# Fitting a Helical Minibinder to a Response Regulator Domain

How do we cover a surface where oily side chains sit right beside charged ones? Burying hydrocarbon is generally favorable, but a polar group that loses its water needs a new partner. That is the problem posed by our target, a response regulatory domain-containing protein from Betaproteobacteria.

Here is the target: MSSARATDPPPGTLNCFLVEDSPLIRENLIATLQEMLDLEVVGQAEDEAGALRWLHDEAVPCDIVIIDIFLKRGTGLSLLPKARLLQPEAKLVVLSNYATADMRRRCAELGADRVFDKSSELDELIAYCLDLASSRA

And here is our starting minibinder, 85 residues long: MTEEERRRVAFHESLMEGYKAEIDELFDVPDALVEEGASERAIRAVKDAIDYYYMQYIKAYARKMRIIMRARRRARRLGIPPAAQ

Modelled complex:
Amino acid sequence: MSSARATDPPPGTLNCFLVEDSPLIRENLIATLQEMLDLEVVGQAEDEAGALRWLHDEAVPCDIVIIDIFLKRGTGLSLLPKARLLQPEAKLVVLSNYATADMRRRCAELGADRVFDKSSELDELIAYCLDLASSRA
Amino acid sequence: MTEEERRRVAFHESLMEGYKAEIDELFDVPDALVEEGASERAIRAVKDAIDYYYMQYIKAYARKMRIIMRARRRARRLGIPPAAQ
């Protein structure tokens, strides 16, 4: 009972932290990801302040952190360097309604591993997560 | 895999295309409204519409993927490789 393997999600399960301010979008995105992937959402937040509280106080190691950078309160851009520091082994993934070349470049400079368009690149996000699960199995 | 499953996937893909088109038509409008000095209420209304269409988009995506994943699980139980498409 002291083994992380015995009490953690099954091997191959991705641990995910999700930041998205719309509860309905968040619920549907989680349901969709869990339909396609062996994924556990170990934490979620609606804004930068909530995300930082979780990262400082409640965090477990994540395989992937998914951030919508257009949050109602604050921007996810300032969260990226902090998440990189506090989850150094997690993949930092940005979802955006319109991922322009400038936005992709800014996110990468701030530490994002990938940026996906929320309405045209869900297949790419799923494929990325499947590859990640394979590499961490 | 089955013809019925393929038709249902296509139906949901058609819905996704429609919702994506609605999002695309609205996506730049909030920024344009800000530049024109429009009210906060008007800008929020457009952002809320984008969120509504995205919610519909993700629901259709999930329904499509449920069909695909059931077919993949069935093929795996039967020892059939996934179709190459």
């Amino acid at each position: 009972m002291s083994s992380a393997r015995a009490t953690d999600p099954p091997p191959g399960t991705l641990n995910c932290f999700l930041v998205e301010d719309s509860p309905l979008i968040r619920e549907n995105l989680i349901a969709t990801l869990q339909e396609m992937l062996d994924l556990e959402v170990v934490g979620q937040a609606e804004d930068e302040a909530g995300a930082l509280r979780w990262l400082h106080d409640e965090a477990v190691p994540c395989d992937i952190v998914i951030i919508d950078i257009f949050l109602k309160r604050g921007t996810g851009l300032s969260l990226l360097p902090k998440a990189r520091l506090l989850q150094p082994e997690a993949k930092l993934v940005v979802l955006s309604n319109y991922a322009t070349a400038d936005m992709r470049r800014r996110c990468a400079e701030l530490g994002a591993d990938r940026v996906f368009d929320k309405s045209s690149e869900l297949d790419e996000l799923i494929a990325y997560c499947l590859d990640l699960a394979s590499s961490r199995a | 895999m089955t013809e019925e499953e393929r038709r249902r996937v296509a139906f949901h893909e058609s819905l996704m295309e429609g919702y994506k088109a609605e999002i695309d038509e609205l996506f730049d409008v909030p920024d344009a409204l800000v530049e024109e000095g429009a009210s906060e209420r008007a800008i929020r209304a457009v952002k809320d519409a984008i969120d509504y269409y995205y919610m519909q988009y993700i629901k259709a995506y999930a329904r499509k993927m449920r069909i695909i994943m059931r077919a993949r699980r069935r093929a795996r139980r039967l020892g059939i490789p996934p179709a190459a498409q």

Every verdict on binding comes from scoring the interface of a predicted structure, so neither structures nor outcomes are measured.

Initially, the binder's second helix lies along the target's helical residues Ile25, Thr32, Met36 and Leu122, while its first helix meets target loops around Tyr98 and Ser119. We compare each candidate with the current lead, the best design so far.

## The surface around target Ser119 and Leu122

We begin with Y57Q/M65I, which is inferior by the score. In the starting binder, Tyr57 hydrogen-bonds to the backbone of target Ser119 and touches Leu122, while Met65 rests on target Met36. The candidate cannot be placed reliably, so we cannot tell which substitution is responsible.

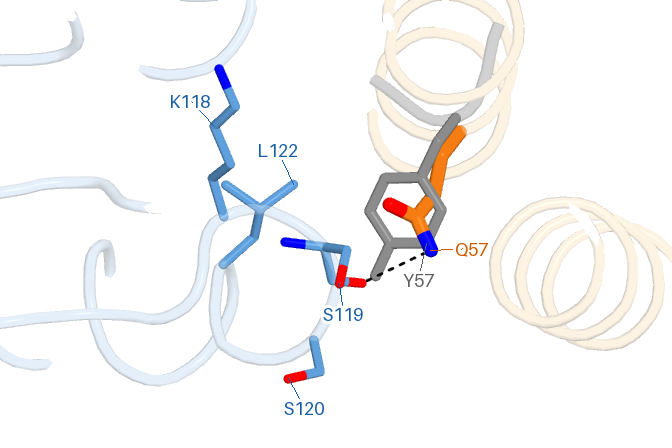
Y57Q near target Ser119 and Leu122, with the old side chain gray, the new one orange and target residues blue. Throughout, dashed lines are the polar contacts of just the one model drawn; the text counts only contacts that most of the models share.

Y57H/Y61R is predicted to diminish binding greatly. Besides Tyr57, it replaces binder Tyr61, which covers target Thr32 and Leu122 and hydrogen-bonds to Asp123. Giving up both tyrosines may cost too much packing, though again there is no trustworthy pose to inspect.

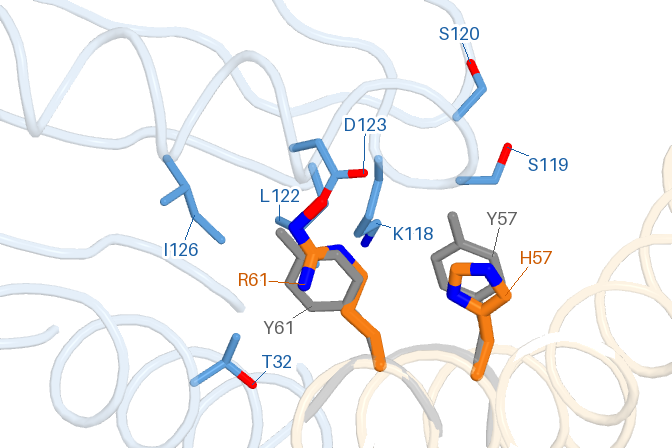
Y57H/Y61R beside target Thr32, Ser119, Leu122 and Asp123.

## The loops bearing target Phe70 and Tyr98

P30W is far superior by the score and becomes the current lead. Pro30, in the binder's first helix, has no steady partner, whereas tryptophan reaches target Phe70 and Tyr98. Binder Lys47 also gains a salt bridge to target Asp21. Added aromatic packing is a plausible cause, as is relieving the helix of a proline.

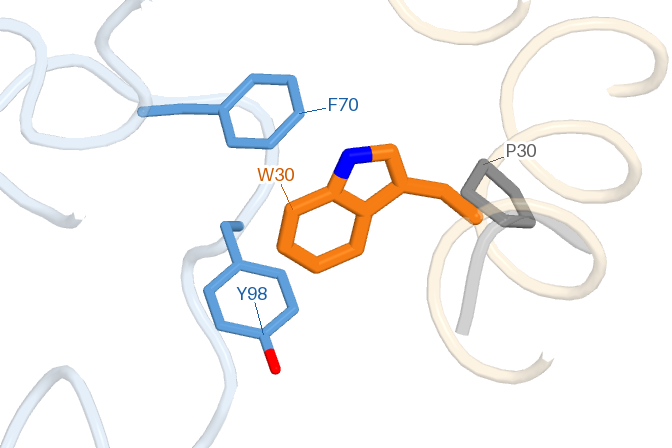
P30W with target Phe70 and Tyr98.

## The helical face from target Leu24 to Thr32

On the binder's second helix, M55I/I58N proves far inferior by the score. Ile55 keeps methionine's contacts with target Leu24 and Ile25 but loses Asn28. Where Ile58 leans on target Thr32, Asn58 hydrogen-bonds to it and to the Asn28 backbone. Those bonds may not repay the cost of dehydrating an amide, although either substitution could be responsible.

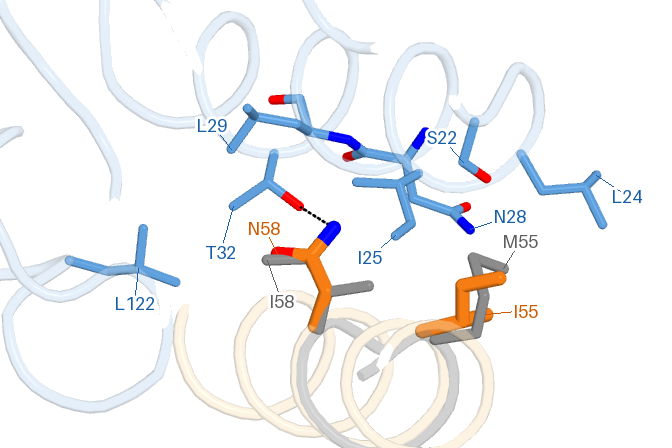
M55I/I58N along target Leu24, Ile25, Asn28 and Thr32.

With D51I/I58H, predicted binding diminishes sharply. Binder Asp51 touches target Ile25 but sits near the like-charged Asp21, so isoleucine might seem attractive. Any benefit is hidden in this pair, which also replaces Ile58 and yields no dependable pose.

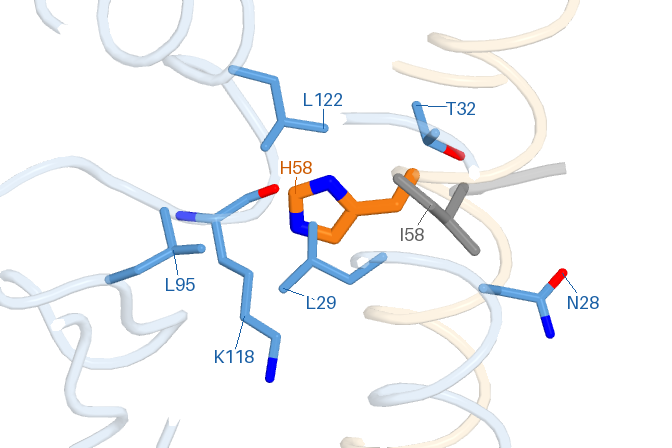
I58H, laid onto the earlier design's pose, near target Asn28, Leu29 and Thr32.

I58T alone is far inferior by the score. Threonine branches like isoleucine but is smaller and polar, and it only grazes target Asn28 and Thr32. Binder Lys47 also slips off target Phe70. We can infer that position 58 needs enough nonpolar bulk to fill its space.

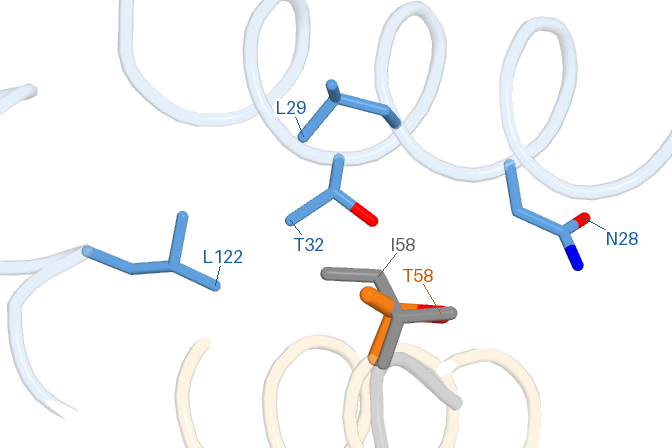
I58T facing target Asn28, Leu29, Thr32 and Leu122.

## The region around target Lys118 and Asn97

W30Y/Y54A leaves the score about level, and such ties leave the current lead in place. Tyr30 keeps target Phe70 but loses Tyr98. Binder Tyr54 lies against target Ile25 and Lys118, bonding to the latter's backbone, while alanine hardly reaches either. Binder Ile58 shifts from target Thr32 to Lys118, so repacking may compensate.

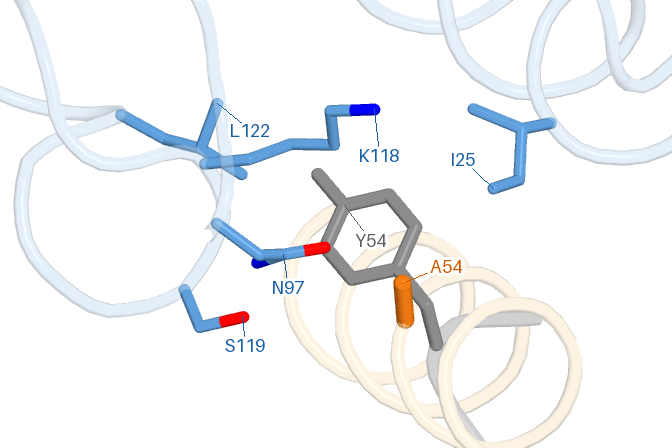
Y54A among target Ile25, Asn97 and Lys118.

Y54R is predicted to diminish binding severely. Arginine forms salt bridges with target Glu20 and Asp68, yet loses tyrosine's backbone bond and brings positive charge close to Lys118. Since the alanine candidate manages without that bond, confining a charge here is the likelier problem.

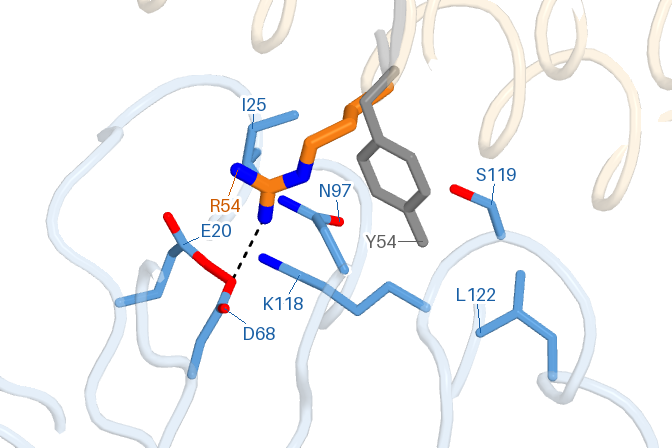
Y54R with target Glu20, Asp68 and Lys118.

For F27H/E40K, predicted binding is essentially unchanged. On the first helix, histidine preserves phenylalanine's contacts with target Phe70 and Tyr98, though not Asn97, suggesting that a smaller ring can serve. Binder position 40 has no lasting target contact with either charge.

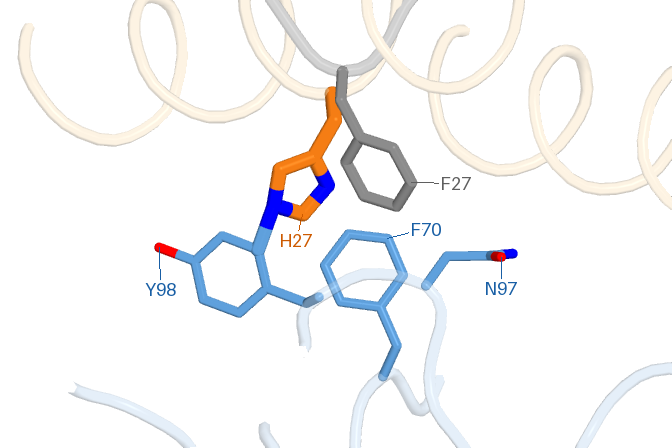
F27H against target Phe70, Asn97 and Tyr98.

Y57H by itself scores on a par with the current lead. Like tyrosine, histidine rests on target Ser119 and hydrogen-bonds to its backbone. Either polar ring apparently does this job.

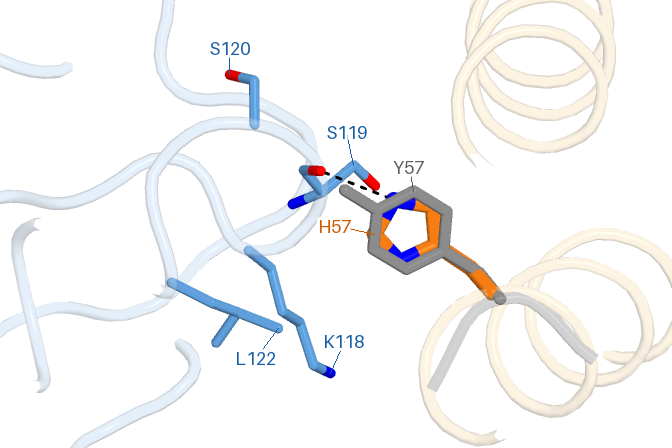
Y57H beside target Ser119 and its neighbors.

## Along target Leu24 to Met36

M65W/R66H makes no appreciable difference to the score. Tryptophan takes over methionine's contact with target Met36, and histidine replaces arginine's salt bridge to target Glu35 with a hydrogen bond and packing. Both partners stay engaged, which may explain the tie.

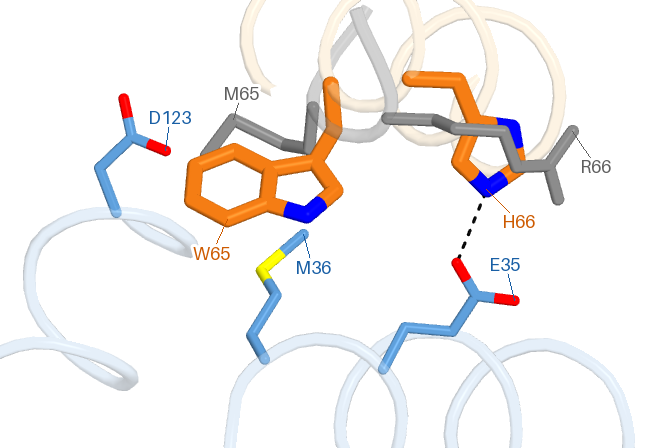
M65W/R66H opposite target Glu35 and Met36.

M55L/A62S is predicted to boost binding, and both substitutions join Trp30 in the current lead. Leu55 touches target Leu24, Ile25 and Asn28, just as methionine does, and Ser62, like alanine, meets target Thr32. Binder Lys59 gains contact with target Asn28. The fit may be snugger, but such similar contacts cannot tell us which substitution helps.

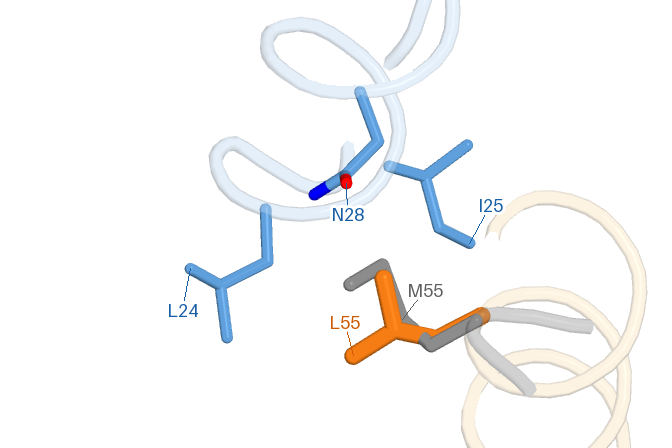
M55L against target Leu24, Ile25 and Asn28.

## The target's loops and the adjoining helix

K47R holds predicted binding steady. Both side chains form a salt bridge with target Asp21 and touch Phe70 and Lys72. Arginine trades contact with target Leu71 for a hydrogen bond to the Phe70 backbone, seemingly an even exchange.

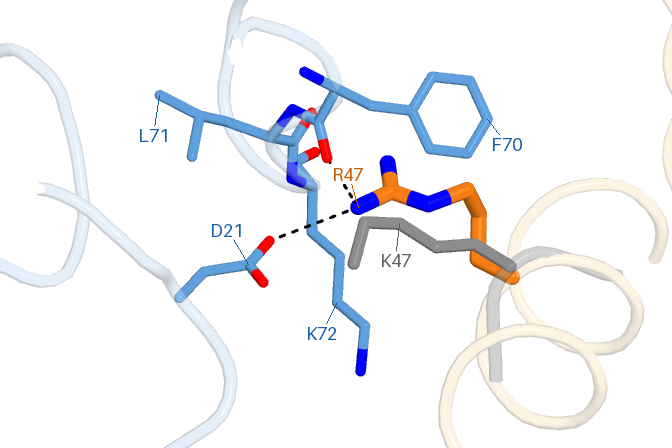
K47R near target Asp21, Phe70, Leu71 and Lys72.

Next, Y54N/S62A is neither superior nor inferior by the score. Asn54 retains tyrosine's packing partners, target Ile25 and Lys118, and hydrogen-bonds to Asn97 and Lys118. Ala62 still meets target Thr32. Contacts elsewhere come and go, so the tie may conceal offsetting effects.

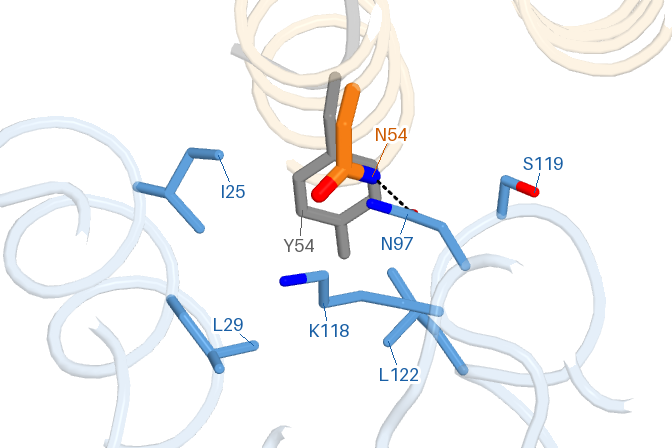
Y54N with target Ile25, Asn97 and Lys118.

R44D/I58W comes out far inferior by the score. Arg44 only brushes target Lys72, and aspartate finds no steady partner. Trp58 keeps isoleucine's contacts with target Asn28, Leu29 and Thr32, adding hydrogen bonds and reaching Leu122. However, binder Trp30, Lys59 and Tyr61 all lose contacts. The large ring may unsettle its surroundings, although the charge reversal could contribute.

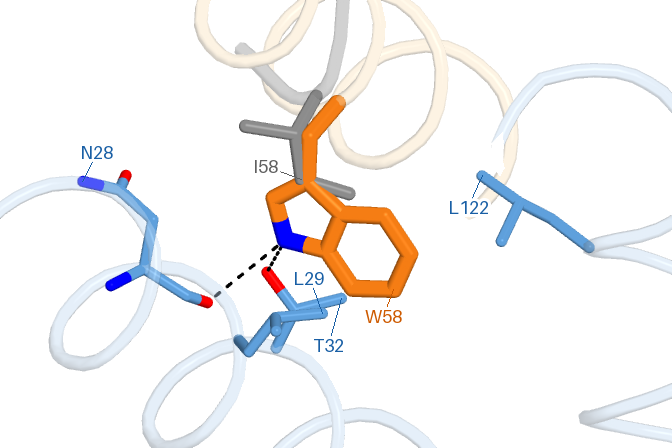
I58W among target Asn28, Leu29, Thr32 and Leu122.

W30R/P82G leaves predicted binding much the same. Arg30 holds on to target Phe70 but not Tyr98, and binder loop position 82 has no steady contact either way. Position 30 apparently need not be aromatic: reaching Phe70, or simply not being proline, may suffice.

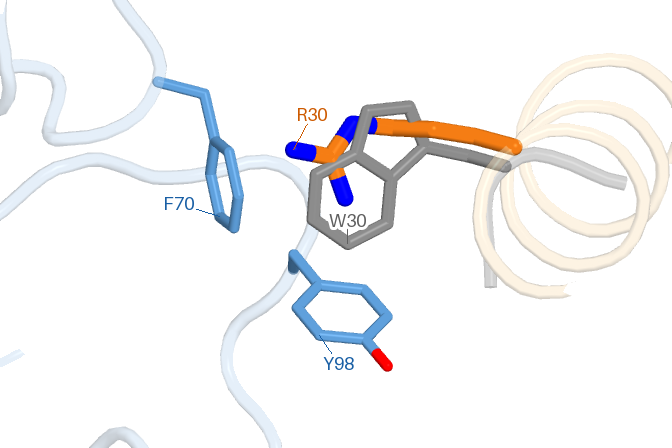
W30R beside target Phe70 and Tyr98.

## The helices bearing target Asp123 and Arg5

Y61R on its own is predicted to diminish binding. The hydrogen bond to target Asp123 becomes a salt bridge and contact with Leu122 remains, but tyrosine's packing against Thr32 and Ile126 disappears. Binder Ile58, Met65 and Arg66 lose packing too. The ring's broad surface seems worth more than the charge pair.

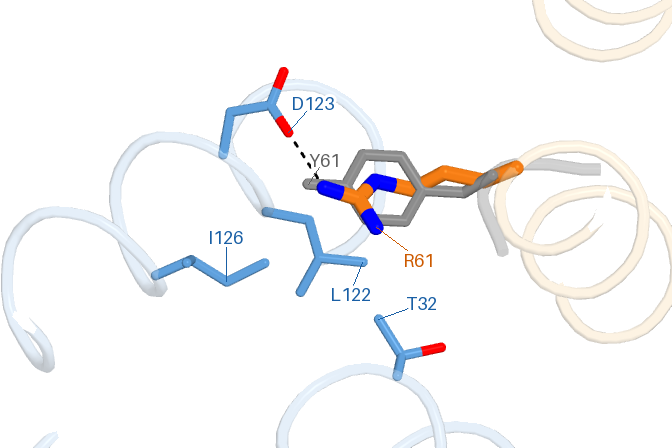
Y61R with target Thr32, Leu122, Asp123 and Ile126.

R76Y is about equal by the score. It removes a positive charge near target Arg5, and the tyrosine finds no steady partner. That repulsion is probably minor, perhaps because water screens it.

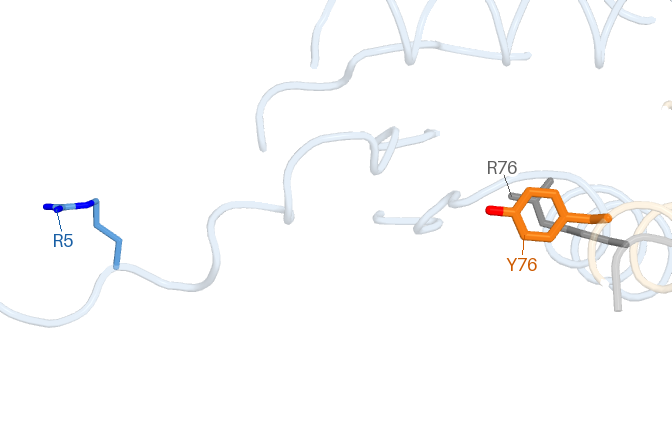
R76Y near target Arg5.

## What this surface asks of a binder

The best design overall carries P30W/M55L/A62S and is far superior to the start by the score, with a confidently predicted interface.

Its sequence is: MTEEERRRVAFHESLMEGYKAEIDELFDVWDALVEEGASERAIRAVKDAIDYYYLQYIKAYSRKMRIIMRARRRARRLGIPPAAQ

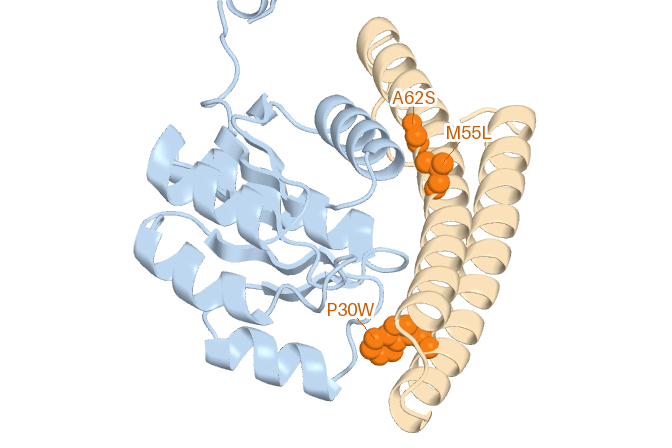
The final complex, with the target pale blue, the binder pale orange and side chains that differ from the start as orange spheres.

The predictions favor a second helix anchored by Ile58, against target Asn28, Leu29 and Thr32, and by Tyr61, which combines broad packing with a hydrogen bond to target Asp123. Leu55 and Ser62 are favored as a pair. On the first helix, they favor a substantial side chain at position 30 reaching target Phe70, with tryptophan the best supported.

Other binder positions allow some choice: phenylalanine or histidine at 27, a positive charge at 47 for target Asp21, and a hydrogen-bonding ring at 57 for target Ser119. Position 54 accepts smaller neutral residues, at least alongside other substitutions.

The predictions argue against proline at 30, arginine at 54 or 61, and threonine at 58, where every other replacement tried also belongs to a far inferior candidate. On this surface, an added salt bridge or hydrogen bond is no assurance of stronger predicted binding, particularly when it comes at the expense of packing.